The target is the YopX protein domain-containing protein from Thalassavirus, possibly a single domain of it: MKNFECVITSTQPDKYGNVITKEALEKFVGQSKHVYNSFDFSKPPVGMVQHTEIKGDMLIGRGTICDEFLEINDAFFVAPSFLIIKEGEENGHSVYEELEVMDYGLVLDHSDECATPIKEIK

The starting binder was a nanobody, numbered here sequentially along its chain: QVQLVESGGGLVQAGGSLRLSCAASESLSSNYLVGWFRQAPGPEREFVATIRLADGITYYRNSVKGRFTISRDNAKNTVYLQMNNMKPEDTAVYYCAARDMRYRTFSRRAEYWGQGTQVTVSS

Here is the predicted structure of the unmutated complex.
């Protein structure tokens, strides 16, 4: 297991135009959740997001991940999974106003273009 | 192709209990969430409870925590919602819904929906 950091997601519109509000994004702060490869919950988790903070419009995550996912180029992202408790709509797109955090997935393609690949940290 | 069929709705007195069933026409993969939404008179279905089939982890709307329990019987492809200490505000049409977790969210835009079952709580 090695330590990683990344931008998990943001309040900016994703590729589909959907938005997480700043208030909803705060639900991720202070929660530790497992990371599952490709959101396959039938397999053991491959890591954990252990620390989260919001910096500007971005949710920054730090934690541990299996070594092999840091050996290949900056190819893997950590993406959130969450329940939508309350959502509105703007210009035909969803605005997620209240959510509950479930877990994270390790993915090759992230819908939020502000997300950054996992990078090793000390 | 998956059909979800709810049953167990009806009329109950405040403080009473009901158990809803949601039977799936075939086995869903372990990557699915199966859960319940409800719609009172008004514009939107609201989330009630869900269970993740892979590991049985459950999530609840805050207003129903401690009163409602979601469970599953994988051999019967059925998910249950046990509703205890019911209140007039629980009156709604209850819909079973399912979605593959690889879409990462669970919302009123779920992949499969049941027909709905009416639950009415009298004071």
């Amino acid at each position: 297991m090695k330590n990683f950091e990344c931008v998990i997601t943001s309040t900016q519109p994703d590729k589909y135009g959907n938005v997480i509000t700043k208030e909803a994004l705060e639900k991720f702060v202070g929660q530790s959740k497992h990371v599952y490869n490709s959101f396959d919950f039938s397999k053991p988790p491959v890591g954990m997001v252990q620390h989260t903070e919001i910096k500007g419009d971005m949710l920054i995550g730090r934690g541990t991940i299996c070594d092999e996912f840091l050996e290949i180029n900056d190819a893997f992202f950590v993406a959130p999974s969450f329940l939508i408790i309350k959502e509105g709509e703007e210009n035909g797109h969803s605005v997620y106003e209240e959510l509950e955090v479930m877990d994270y997935g390790l993915v090759l393609d992230h819908s939020d273009e502000c997300a950054t690949p996992i990078k090793e940290i000390k | 192709q998956v059909q979800l069929v709810e049953s167990g709705g009806g009329l109950v007195q405040a403080g009473g209990s009901l158990r809803l069933s949601c039977a799936a026409s075939e086995s869903l993969s372990s990557n699915y969430l199966v859960g319940w939404f409800r719609q009172a008179p008004g514009p939107e279905r609201e989330f009630v409870a869900t269970i993740r089939l892979a590991d049985g982890i459950t999530y609840y709307r805050n207003s129903v925590k401690g009163r409602f329990t979601i469970s599953r019987d994988n051999a019967k492809n059925t998910v249950y919602l046990q509703m205890n200490n019911m209140k007039p505000e629980d009156t709604a049409v209850y819909y079973c819904a399912a979605r593959d977790m690889r879409y990462r969210t669970f919302s009123r835009r779920a992949e499969y929906w049941g027909q709905g079952t009416q639950v009415t709580v009298s004071s």

All structures and binding outcomes below were computed, and none was measured experimentally.

## Candidate 1: R108A

R108A in CDR3 left predicted binding essentially unchanged. The arginine had formed a salt bridge with target E87, whereas alanine made no lasting contact, so that charge pair appeared dispensable. The starting design remained the template, the best design so far and the base for further substitutions.

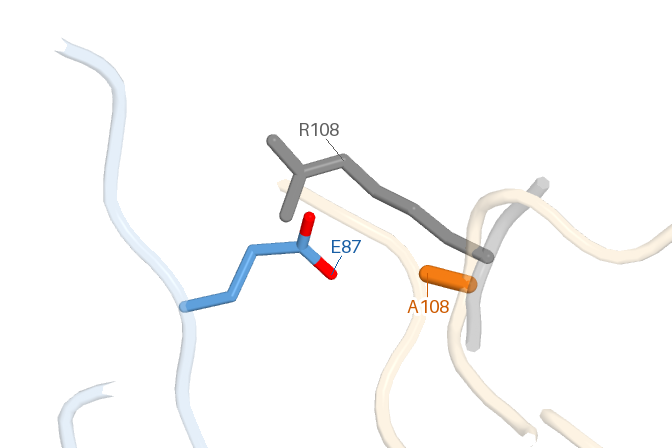
R108A near target E87, with the old side chain gray, the new one orange and target residues blue. Throughout, dashed lines are the polar contacts of just the one model drawn; the discussion ignores those that don't recur across predictions.

## Candidate 2: Y59W

With Y59W in CDR2, predicted binding improved. Both aromatic side chains lay against target L83 and M102, but the larger indole may have covered this hydrophobic patch more fully. This became the template.

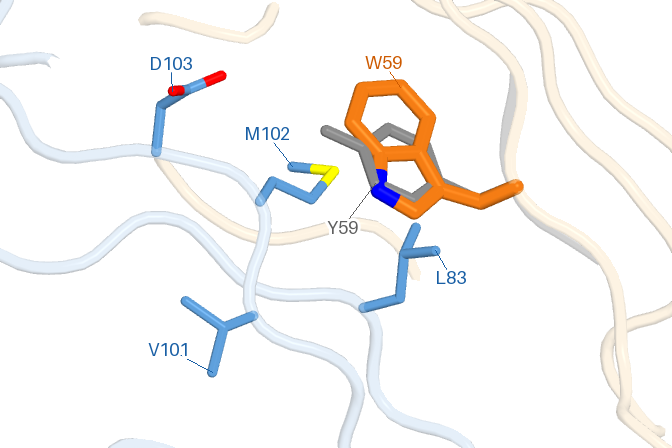
Y59W with target L83, V101, M102 and D103.

## Candidate 3: L33N, T105S, R108E

L33N in CDR1, with T105S and R108E in CDR3, outperformed the template in silico. N33 only grazed target M102, where leucine had packed. Binder residue 105 moved from target F82 and I84 to V107, and E108 gave up the salt bridge to target E87.

The binder shifted: its R99 paired with target E87, and the backbones of its M101 and Y103 hydrogen-bonded to target S81 and P80. No single substitution could be credited, and all three were carried forward.

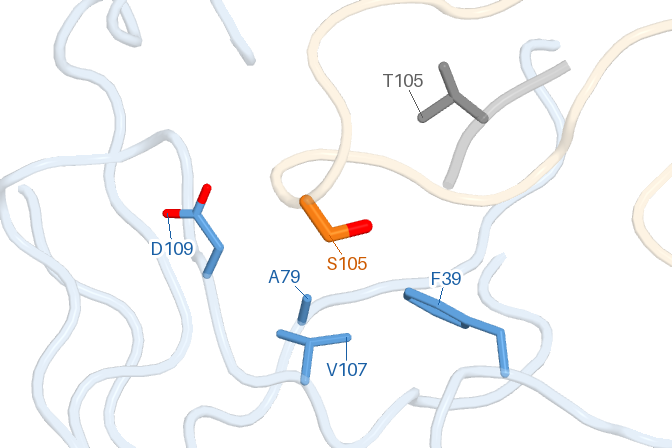
T105S with target F39, A79, V107 and D109, the old binder overlaid on the new pose.

## Candidate 4: M101L, R102D, S105T

The CDR3 combination M101L, R102D and S105T ranked lower and was dropped. L101 packed against target F41 and M102 but lacked the backbone bond to S81. D102 left target F39 for F82 and Y96, while T105 stayed on V107. Binder Y103 also lost its backbone bond to target P80, so disturbed backbone pairing may have contributed.

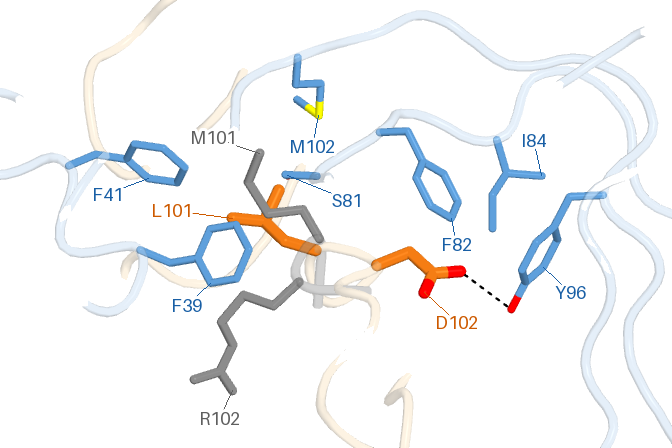
M101L and R102D among target F39, F41, S81, F82, I84, Y96 and M102.

## Candidate 5: R102M

R102M alone reduced predicted binding. Methionine rested on target F39 just as arginine had, so the contacts did not explain the decline. Arginine's flat, charged guanidinium group may suit an aromatic ring better.

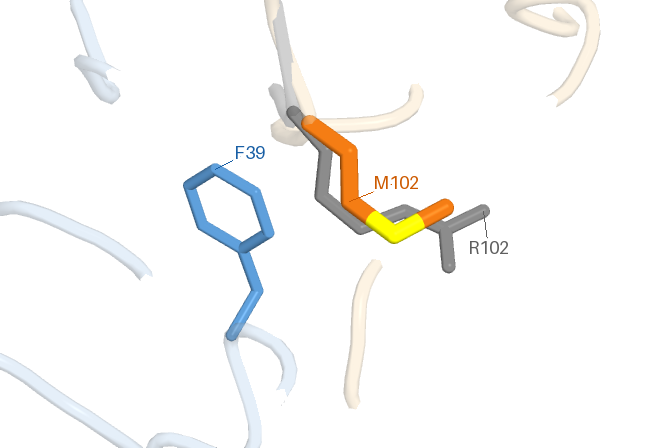
R102M beside target F39.

## Candidate 6: R102L

R102L underperformed in silico. Leucine also reached target F39, and binder E108 gained contacts with target Y16, but binder Y103 lost its hold on target P80 and I84. Hydrophobic contact with F39 seemed insufficient, and arginine stayed.

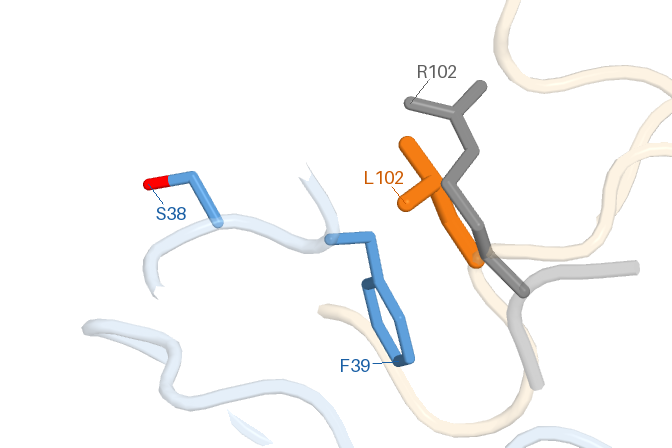
R102L beside target S38 and F39.

## Candidate 7: T50S

T50S in CDR2 ranked about level with the template and was not adopted. Without threonine's methyl group, packing against target L83 nearly vanished, suggesting that this contact mattered little.

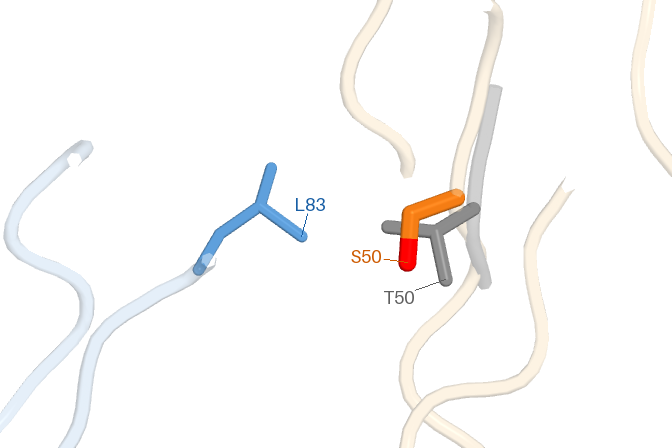
T50S beside target L83.

## Candidate 8: I57K

Predicted binding was stronger with I57K in CDR2. Isoleucine had made no persistent contact, whereas lysine formed a salt bridge with target D103, already the partner of binder R52. Extra positive charge beside this acid plausibly helped.

Binder M101 gained a backbone bond to target F82, and binder S105 bonded to the backbone of target D109, although binder T50 and W59 came off target L83. This became the template.

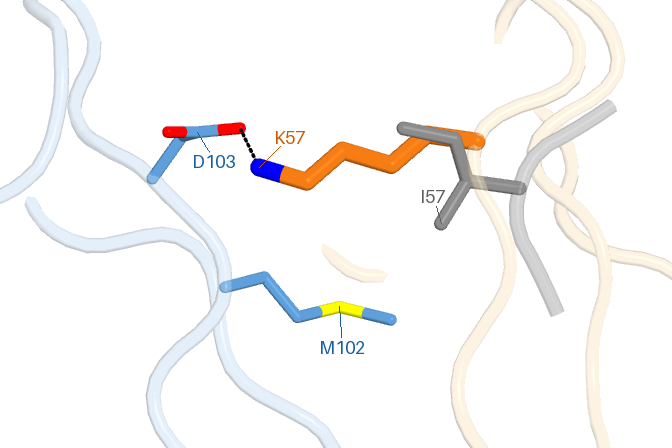
I57K with target M102 and D103.

## Candidate 9: R104G

R104G in CDR3 sharply reduced predicted binding. The arginine had formed a salt bridge with target D14, packed against I20, P80 and H110, and hydrogen-bonded to T9, S10, N18, H110 and S111. Glycine kept none of this, the pose shifted, and binder M101 lost its bonds to target S81 and F82. R104 appeared to anchor the loop.

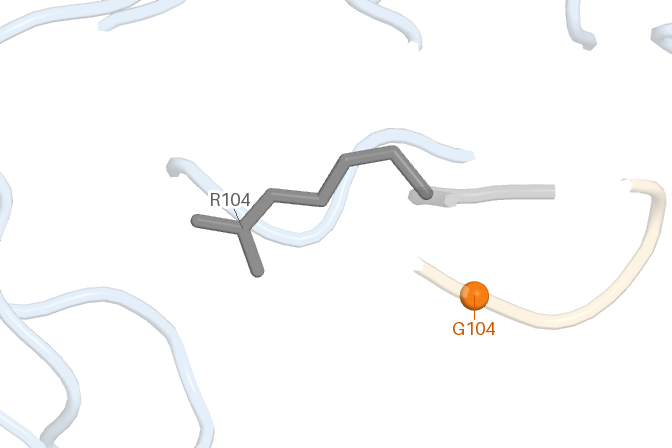
R104G, with the old binder overlaid on the new pose and no target residue close enough to draw.

## Candidate 10: R109K

R109K in CDR3 ranked far lower. Neither residue contacted the target consistently, yet the binder moved and its M101 and Y103 lost backbone bonds to target F82 and P80. Direct contacts offered no explanation, though arginine may have supported the loop's shape.

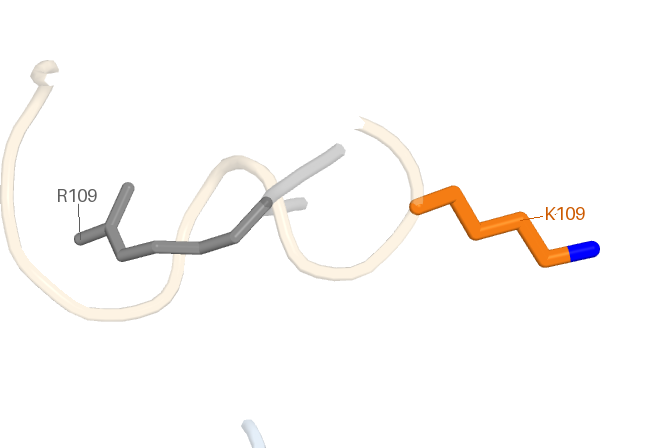
R109K, with the old binder overlaid on the new pose and no target residue close enough to draw.

## Candidate 11: R102G

With R102G, predicted binding was much weaker. Glycine lost target F39 and merely brushed P80, while neighboring binder M101 lost its contacts with target F82 and L83. Removing the side chain probably cost both packing and loop rigidity.

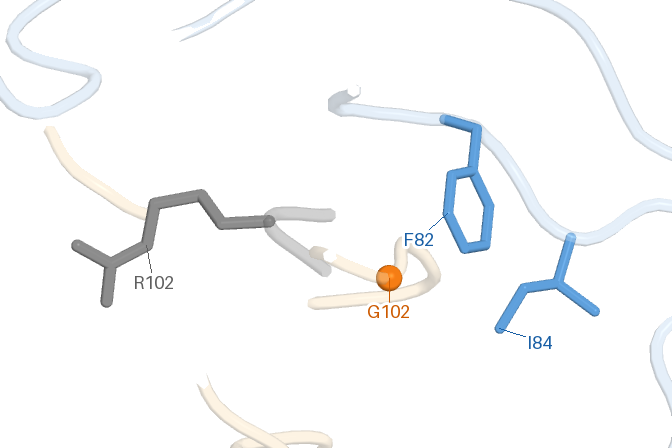
R102G with target F82 and I84, the old binder overlaid on the new pose.

## Candidate 12: T58A, M101E, R104G

T58A in CDR2, combined with M101E and R104G, underperformed in silico. Binder position 58 made no steady contact either way, and E101 preserved methionine's backbone bonds and packing. G104 retained only backbone bonding to target S111. Losing arginine was the likeliest cause, although the decline was smaller than with R104G alone.

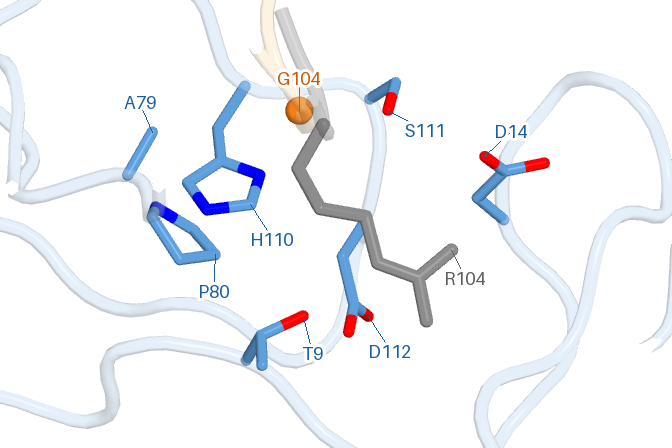
R104G with target T9, D14, A79, P80, H110, S111 and D112.

## Candidate 13: T58A, R99G, R109K

T58A together with the CDR3 substitutions R99G and R109K greatly reduced predicted binding. A58 stayed clear of the target, and G99 lost arginine's light contact with target I84 and E87. K109 gained a salt bridge to target E87 and a hydrogen bond to S94, but in a shifted pose where binder M101 no longer bonded to target S81 and F82. The new charge pair apparently could not compensate.

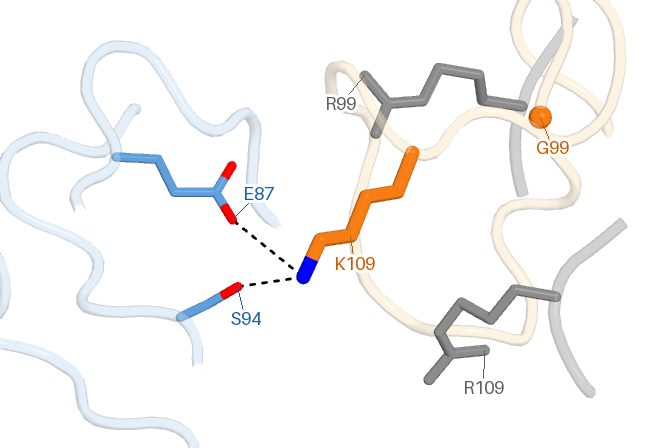
R109K and R99G with target E87 and S94, the old binder overlaid on the new pose.

## Candidate 14: R99G

R99G by itself ranked far below the template. Although arginine had only skimmed target I84 and E87, its removal shifted the pose and broke the backbone bonds to target P80 and F82. Its role may have been to hold CDR3 in shape.

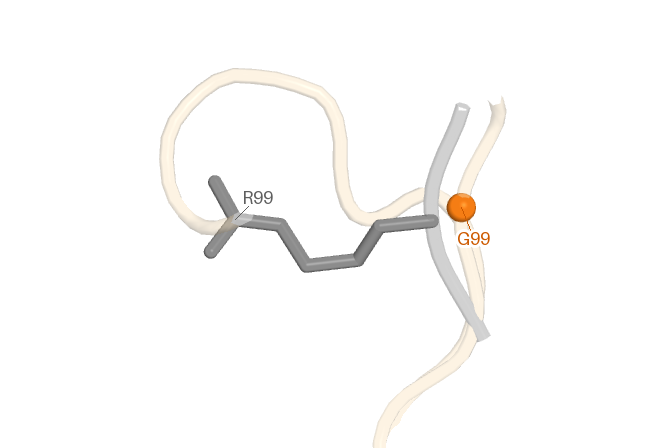
R99G, with the old binder overlaid on the new pose and no target residue close enough to draw.

## Candidate 15: R52L

R52L in CDR2 made predicted binding much weaker. Arginine had both packed against target F41 and paired with D103, and the shorter, neutral leucine did neither. Nearby binder A54 also lost target F41 and S42, suggesting that R52 secured this side of the interface.

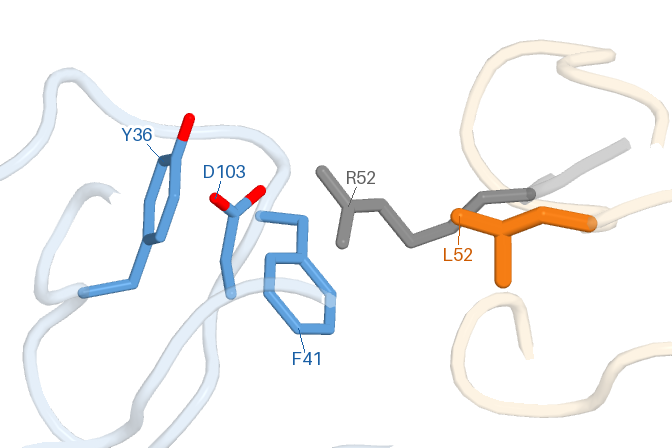
R52L with target Y36, F41 and D103.

## Candidate 16: R102K

R102K underperformed by a wide margin in silico. Lysine kept the charge and the contact with target F39, but the backbone bonds to target P80 and F82 disappeared. Since every replacement at binder position 102 had ranked lower, the preference seemed specific to arginine's shape and bonding.

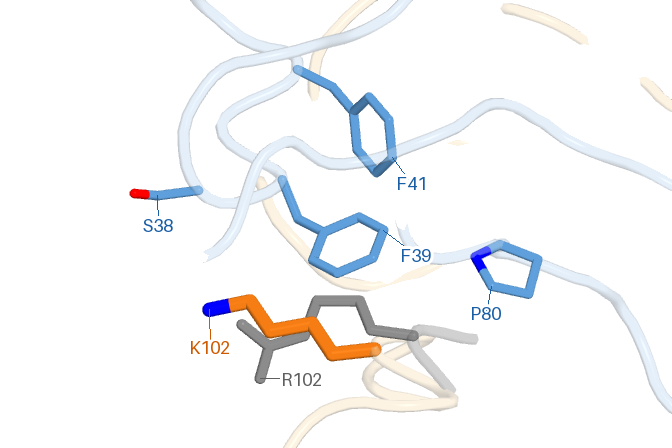
R102K with target S38, F39, F41 and P80.

## Candidate 17: N33F, W59Q, Y103L

N33F, W59Q and Y103L, spanning all three CDRs, ranked far lower. F33 packed against target L83 and M102, while Q59 traded target M102 for L83 and a hydrogen bond to E100. L103 kept target F82 but lost tyrosine's contacts with P80, I84 and Y96. Losing the aromatic rings at binder positions 59 and 103 may have outweighed the gains, but the effects could not be separated.

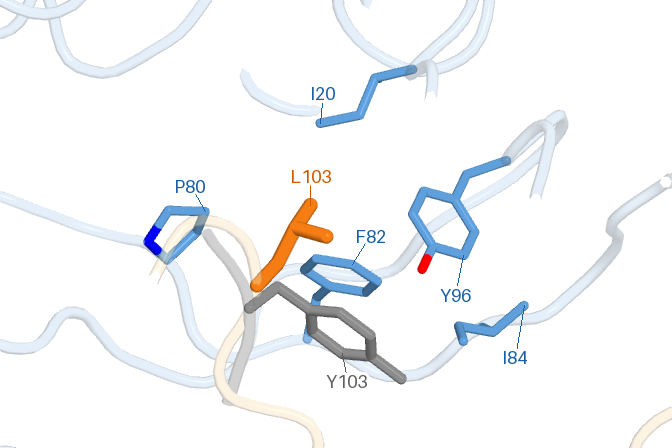
Y103L with target I20, P80, F82, I84 and Y96.

## Candidate 18: R52F

Predicted binding fell steeply with R52F. Phenylalanine packed against target F41 and M102 but could not form the salt bridge with D103. Together with R52L, this suggested that hydrophobic packing could not replace the charge pair.

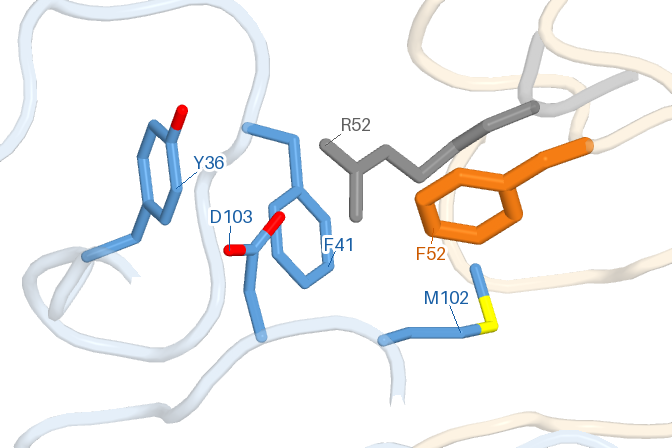
R52F with target Y36, F41, M102 and D103.

## What the target wants

Candidate 8 was the best design overall, carrying L33N, I57K, Y59W, T105S and R108E. It ranked far above the start, with a confidently predicted interface.

Its sequence: QVQLVESGGGLVQAGGSLRLSCAASESLSSNYNVGWFRQAPGPEREFVATIRLADGKTWYRNSVKGRFTISRDNAKNTVYLQMNNMKPEDTAVYYCAARDMRYRSFSERAEYWGQGTQVTVSS

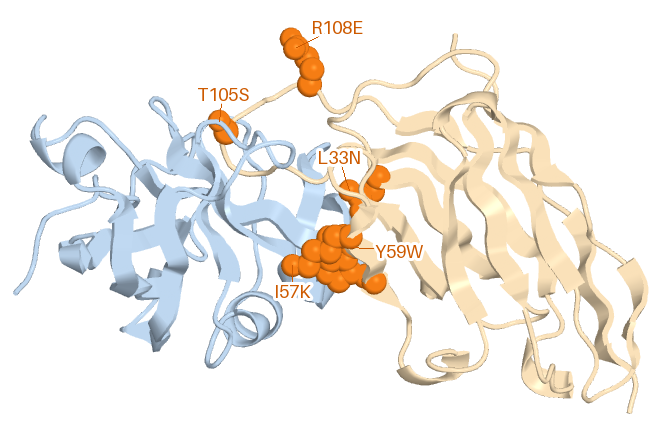
The final complex, with the target pale blue, the binder pale orange and side chains that differ from the start as orange spheres.

The predictions favored a CDR3 whose backbone, at binder M101 and Y103, paired with target P80 to F82. They favored arginine at binder 104 beside target D14, and at binder 102 against target F39. In CDR2, they favored R52 and K57 around target D103, and the large aromatic W59 over target M102. Binder Y103 covered target F82, I84 and Y96, and framework F47 covered target L83 and I85, though neither was tested alone.

Binder positions 50 and 108 tolerated smaller side chains in the templates tested. The substitutions to avoid, by these predictions, were hydrophobic replacements for R52, glycine at 99 or 104, and any tested replacement for R102. Even lysine for arginine was costly at binder 102 and 109, and both R99 and R109 mattered despite having little direct contact with the target.